The target is a PAS/PAC sensor hybrid histidine kinase from Caballeronia.

Target sequence: MVRVLVVDDEPAIADSLSIILKDAGYEVASAADGRSALAMATEWRPDIILSDLTMPRMGGEELLRRLKRTHALAHVPMIAMSALAPRAGLGFAGFLQKPFSILAMLKLIKKTAS

Starting antibody Fv, with the heavy and light chains each numbered sequentially: VH: QVQLQESGPGLVKPSETLSLTCTVSGGYIFYYYLSWVRQPPGKGLEWIGYILGSTLTNYNPSLKSRLTISVDMSKSQFSLTLSSATAADTAVYYCAREGDDLPAQVFAYWGQGTLVTVSS VL: DIVMTQSPLSLPVTPGEPASISCRSSQSLLDDFGDNLLAWYLQKPGQSPQLLIYLASNRLSGVPDRFSGSGSGTDFTLKISRVEAEDVGVYYCMQSLQLPYTFGQGTRLEIK

The two are predicted to dock like this:
């Protein structure tokens, strides 16, 4: 079962995305910021990270930097959720521009998992 | 605020295991890179290794075969063991933690250091 | 391993005068995000190292503005615009781009 880590500092959003992804057949965990997400990734070893870019303590771009600099986690693809496209060349596996449809999210996650 | 304190035997016999513990107070350990750094007397600094979470470790290749870094979350501690000690392991040992809001892996918090002498 | 080379290794300075310390890496410290993964530490006599500068040029909060870092790629400089007695100690650069993390040999700053 593919493991998706959802990272968003808004609990209502994280909960909604988690329900949708579980219903789609994914194993899901969530974190409220990039620092919590990084630590959880070392313990739970997600297959994909779906993360907002703007979060307290550690945002999504810094989370990406930390993942790529951590040998055991450098291979984990990270999809950004943001109002604006992230800078090109940073190494996000994909991007969901807000507002995005549930269908667009599920297609991108399925593509990224394969 | 965040404070780190090294503890352990100051004298270790050759071929025995060097063992140190760092106690962290005023802050959390699970979510941070926790590192060990050493300094032979009169010499420069050498990075030993780090742990993130409870399982993710990276060790200096020069020490990797003898080195273990571990965490005890219930005691807010992380530890270093270095087996088969030699005189070359004589150094001041520092534990360190990364900062809360810094964008790179840098050592924002340091223990005061403890001298370990490897001698018969 | 990335080798970090500092110069000078000993730096006697008259109080109030500027000081400059060079750090050179055996390969570029510029990462894919455009950051130079170079930090500067000061170890005052009898003390643990303390962080001064991260990402080559960012001063840690609480560090006096007489300290400044610059450089990119392989060549980095720490400058002290007016040395004070409290600045005495050994200055180390450290790279965190590639494991193992490595330090320069240190530069001992002394008041003459």

All structures and binding effects here come from computation rather than experiment.

The first mutation is heavy Y31E, in CDR-H1. Tyr31 packs against target Arg35, Ser36 and Ala39, and its backbone hydrogen-bonds to Arg35. The prediction for Y31E: a better binder. Glu31 keeps the backbone bond and the packing on Arg35 and Ala39, and adds a salt bridge to Arg57 in a target loop. This charge pairing probably explains the gain, and the variant becomes the parent.

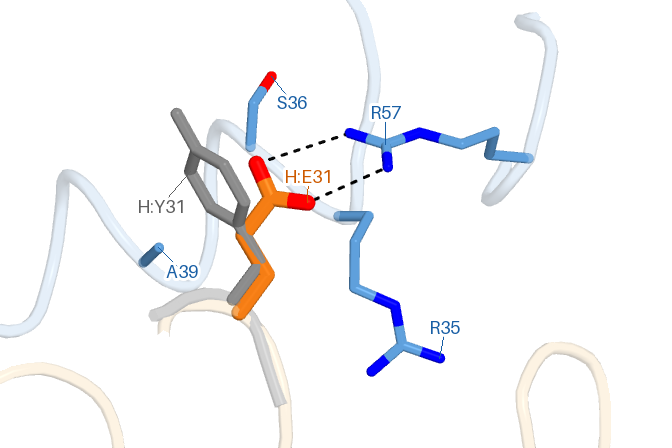
Heavy Y31E near Arg35, Ser36, Ala39 and Arg57, with the old side chain gray, the new one orange and target residues blue. The close-ups each come from a single predicted structure, whose polar contacts are dashed; the text follows the consensus of the predictions, so the two can differ.

Heavy E31Q replaces the carboxylate that pairs with target Arg57 with an amide. It seems from the model that this variant binds less strongly than the parent. Gln31 hydrogen-bonds to target Ser36 but lacks the salt bridge. Since the side chains are nearly the same size, charge is the likely difference, and Glu31 stays.

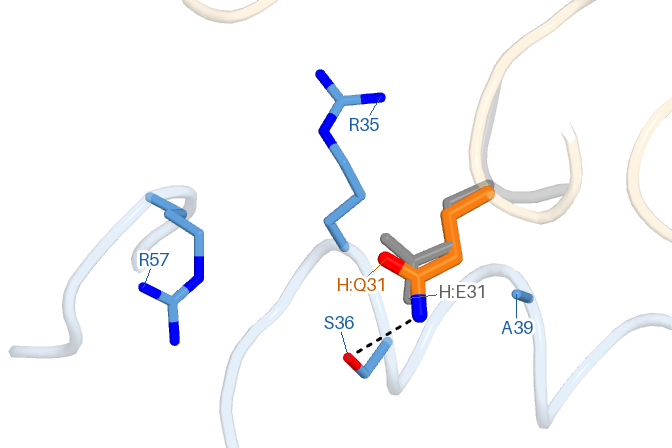
Heavy E31Q with target Arg35, Ser36, Ala39 and Arg57.

Heavy Y32W enlarges the neighboring ring, which lies against target Arg35. Summary for Y32W: a neutral change in predicted binding. Tryptophan packs on the same arginine, while heavy Asp100 loses its backbone bond to it. Either aromatic ring appears to serve, and the parent keeps tyrosine.

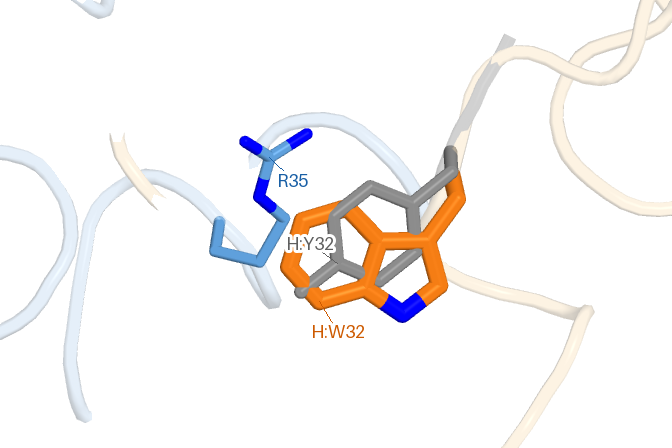
Heavy Y32W with target Arg35.

Light L37I alters a CDR-L1 leucine that only grazes target Arg65 and Arg69. The computed result for L37I: a better binder. Ile37 merely brushes Arg65, so the contacts do not explain the gain, although its branched shape might help to seat the loop. The mutation joins heavy Y31E in the parent.

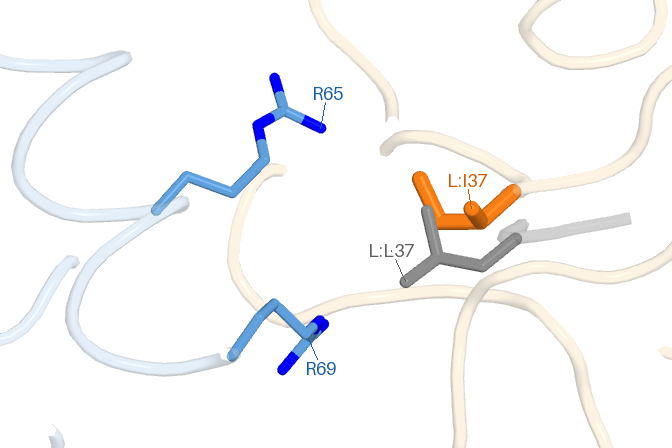
Light L37I with target Arg65 and Arg69.

Heavy E31Y restores the original tyrosine where glutamate now touches target Arg35, Ser36 and Ala39 and pairs with Arg57. The variant is expected to bind less strongly than the parent. Tyrosine regains its earlier contacts, and light Phe33 adds a backbone bond to target Arg87, but the salt bridge is gone. Glu31 is retained, as both uncharged alternatives point to the value of its charge.

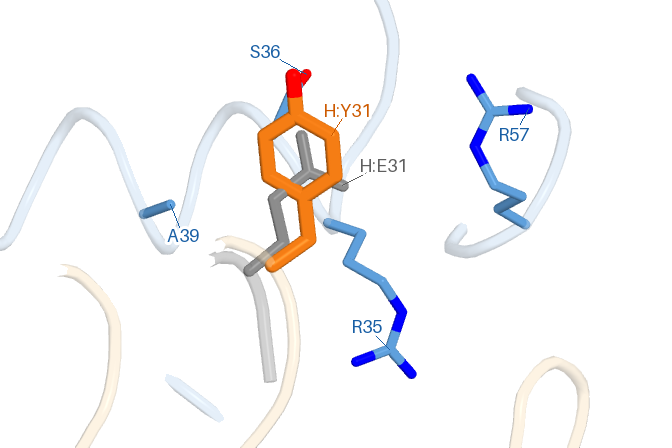
Heavy E31Y with target Arg35, Ser36, Ala39 and Arg57.

Heavy E98Q neutralizes a CDR-H3 glutamate that forms salt bridges with Arg35 and Arg66, on two different target helices. Summary for E98Q: a large predicted setback. The model cannot place this variant on the target with confidence, so no new contacts can be described. A carboxylate shared by two arginines is probably a central anchor, and the parent keeps it.

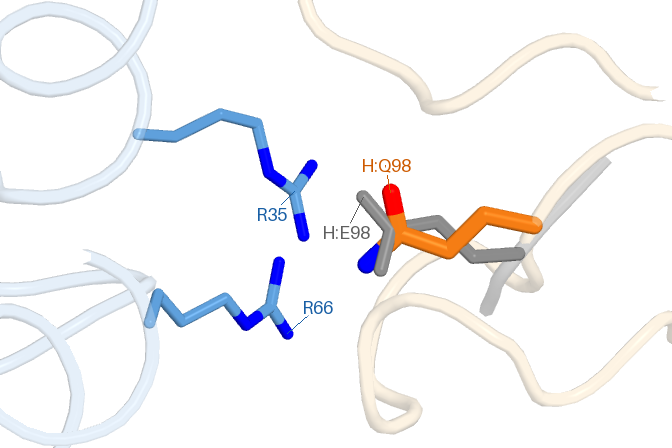
Heavy E98Q with target Arg35 and Arg66.

Light L55P changes a CDR-L2 leucine in glancing contact with target Arg65. The prediction for L55P: a better binder. Proline makes no lasting contact with the target. However, heavy Ala104 gains backbone hydrogen bonds to target Glu62 and Arg66 and packs against Arg69. The benefit therefore looks indirect, perhaps because the compact proline lets CDR-H3 settle against this helix. The mutation is carried forward.

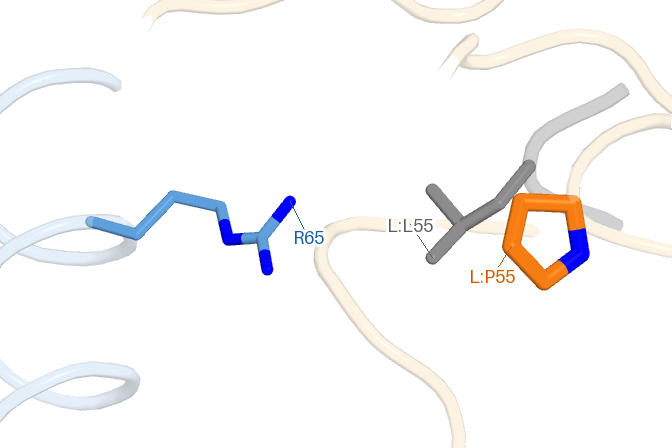
Light L55P with target Arg65.

Heavy A104E puts an acid at the alanine that now bonds to target Glu62 and Arg66 and rests against Arg69. It seems from the model that the variant binds far less strongly than the parent. Glu104 forms salt bridges with Arg66 and Arg69, but both of the alanine's backbone bonds disappear. So do those from heavy Asp100 to target Arg35 and from heavy Leu102 to target Arg66. The longer side chain probably displaces the loop, costing more than the charge pairs return. Ala104 stays.

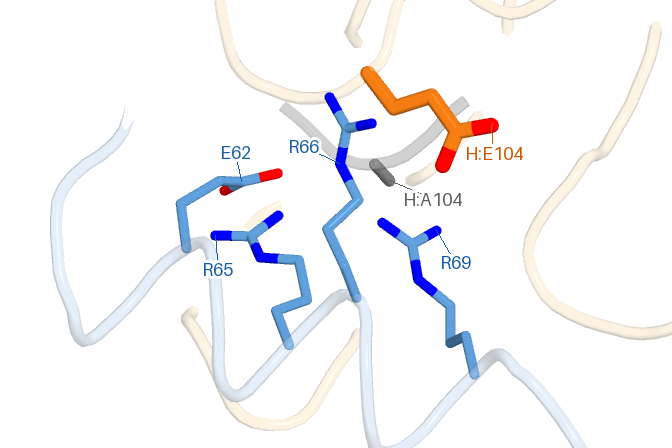
Heavy A104E with target Glu62, Arg65, Arg66 and Arg69.

Light F33L removes a CDR-L1 ring that packs against target Glu61, Leu64, Arg65, Lys68 and Leu90, at a position whose backbone bonds to Arg87. Summary for F33L: a predicted setback. Leucine still reaches Glu61, Arg65 and Leu90, but loses the rest. Hydrophobicity alone appears insufficient on a patch this broad, and phenylalanine is kept.

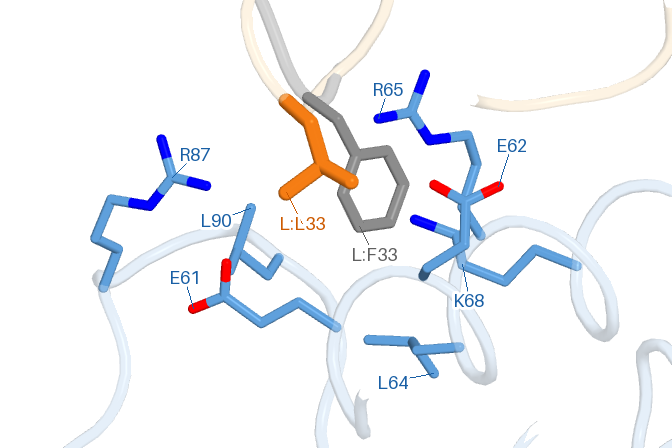
Light F33L with target Glu61, Glu62, Leu64, Arg65, Lys68, Arg87 and Leu90.

Light L97V shortens a CDR-L3 residue whose backbone hydrogen-bonds to target Arg69. The computed result for L97V: essentially no change in binding. Valine preserves the bond, as is reasonable for a contact made by the main chain. The parent retains leucine.

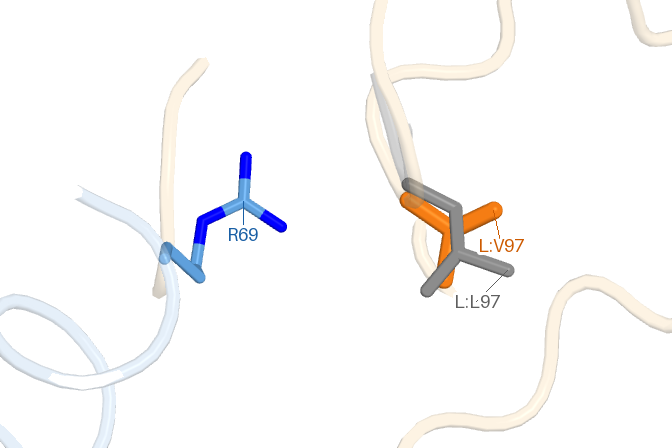
Light L97V with target Arg69.

Heavy Y32D exchanges the ring lying on target Arg35 for a short acid. This variant is expected to bind less strongly than the parent. Asp32 forms a salt bridge with Arg35 in place of the packing. That arginine already pairs with heavy Glu98 and may gain more from an aromatic face, which fits the tolerance of tryptophan here. Tyr32 stays.

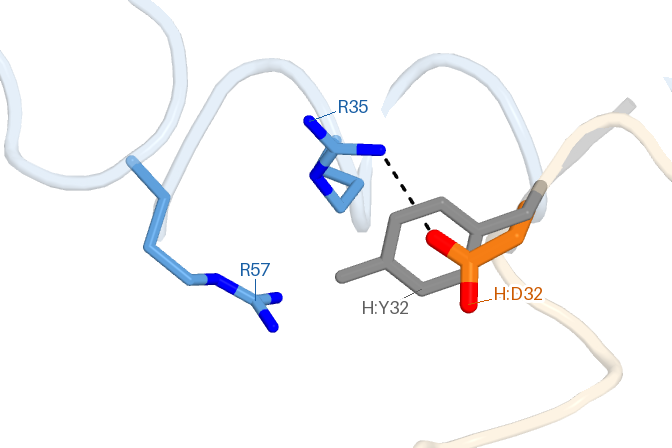
Heavy Y32D with target Arg35 and Arg57.

Heavy D100S removes the charge from a CDR-H3 residue that bonds to target Arg35 through its backbone. Summary for D100S: a neutral change in predicted binding. Serine makes the same bond, suggesting that this carboxylate, unlike that of heavy Glu98, contributes little. The parent is unchanged.

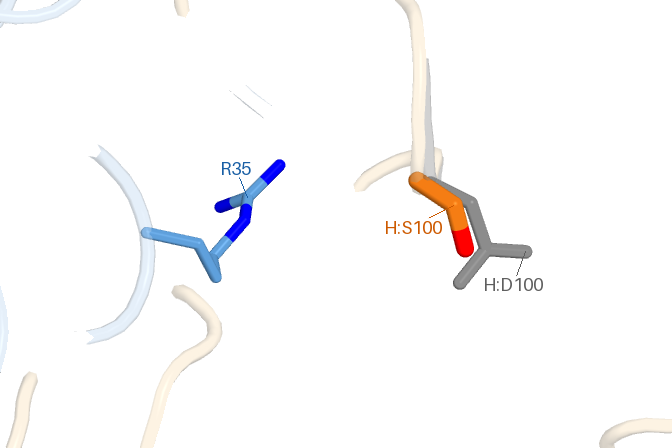
Heavy D100S with target Arg35.

Heavy P103Y replaces a CDR-H3 proline that lightly touches target Glu62, Arg65 and Arg66. The prediction for P103Y: a much worse binder. Tyrosine finds no stable contact, and the interface shifts. Heavy Tyr33 moves from target Leu38 to Arg66, and heavy Leu56 leaves target Ala72 and Leu73. Proline may hold the loop in shape, or tyrosine may simply be too large. Pro103 is retained.

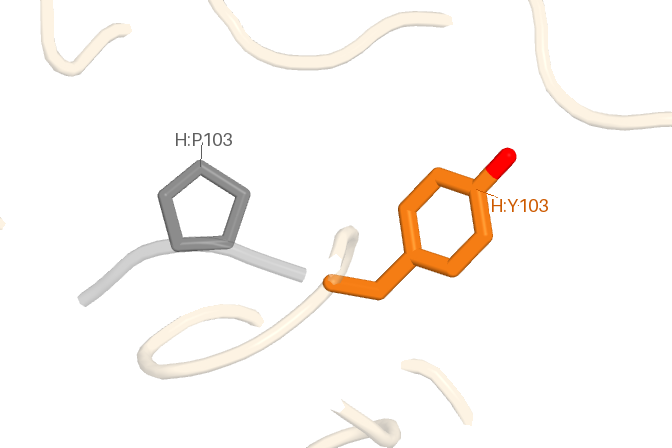
Heavy P103Y, with the old binder laid onto the new pose and no target residue close enough to draw.

Heavy Y33F removes the hydroxyl from a CDR-H1 tyrosine that packs on target Leu38 and hydrogen-bonds to Thr70. It seems from the model that the variant binds about as strongly as the parent. Phenylalanine only skims target Leu38, Arg66 and Thr70, so the hydrogen bond appears dispensable. The parent keeps tyrosine.

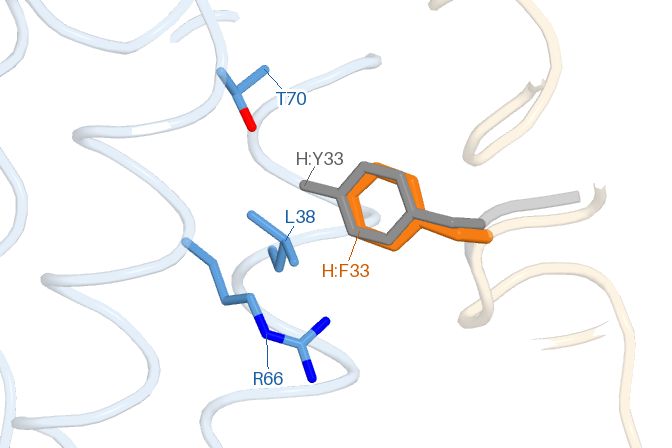
Heavy Y33F with target Leu38, Arg66 and Thr70.

The best design combines heavy Y31E, light L37I and light L55P. It has a confidently modelled interface and is predicted to bind far better than the starting antibody.

Final sequence: VH: QVQLQESGPGLVKPSETLSLTCTVSGGYIFEYYLSWVRQPPGKGLEWIGYILGSTLTNYNPSLKSRLTISVDMSKSQFSLTLSSATAADTAVYYCAREGDDLPAQVFAYWGQGTLVTVSS VL: DIVMTQSPLSLPVTPGEPASISCRSSQSLLDDFGDNILAWYLQKPGQSPQLLIYPASNRLSGVPDRFSGSGSGTDFTLKISRVEAEDVGVYYCMQSLQLPYTFGQGTRLEIK

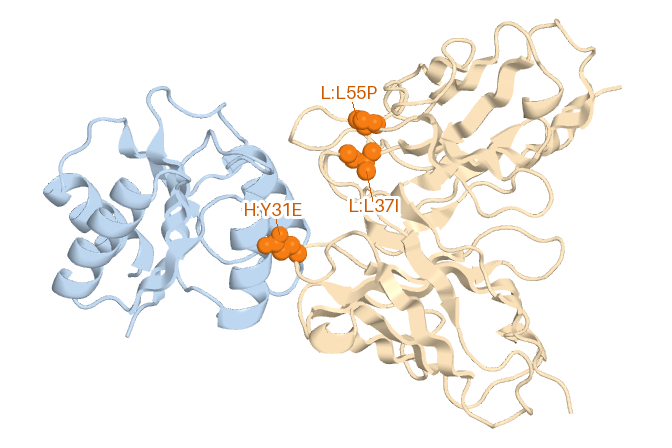
The final complex, with the target pale blue, the binder pale orange and side chains that differ from the start as orange spheres.

On this arginine-rich target, the predictions favor well-placed acids: heavy Glu98 between target Arg35 and Arg66, and heavy Glu31 beside target Arg57. They favor aromatic rings at heavy 32, against target Arg35, and at light 33, across the patch around target Leu64 and Leu90. CDR-H3 does best with heavy Pro103 and a small Ala104, whose backbone can reach the target helix, with light Ile37 and Pro55 apparently helping indirectly. Heavy 100 and light 97, which bond through their backbones, tolerate the substitutions tried, as does heavy 33. The changes to avoid are neutralizing the anchoring glutamates, shrinking light Phe33, adding bulk at heavy 103 or 104, and gaining a salt bridge at the expense of existing packing or backbone bonds.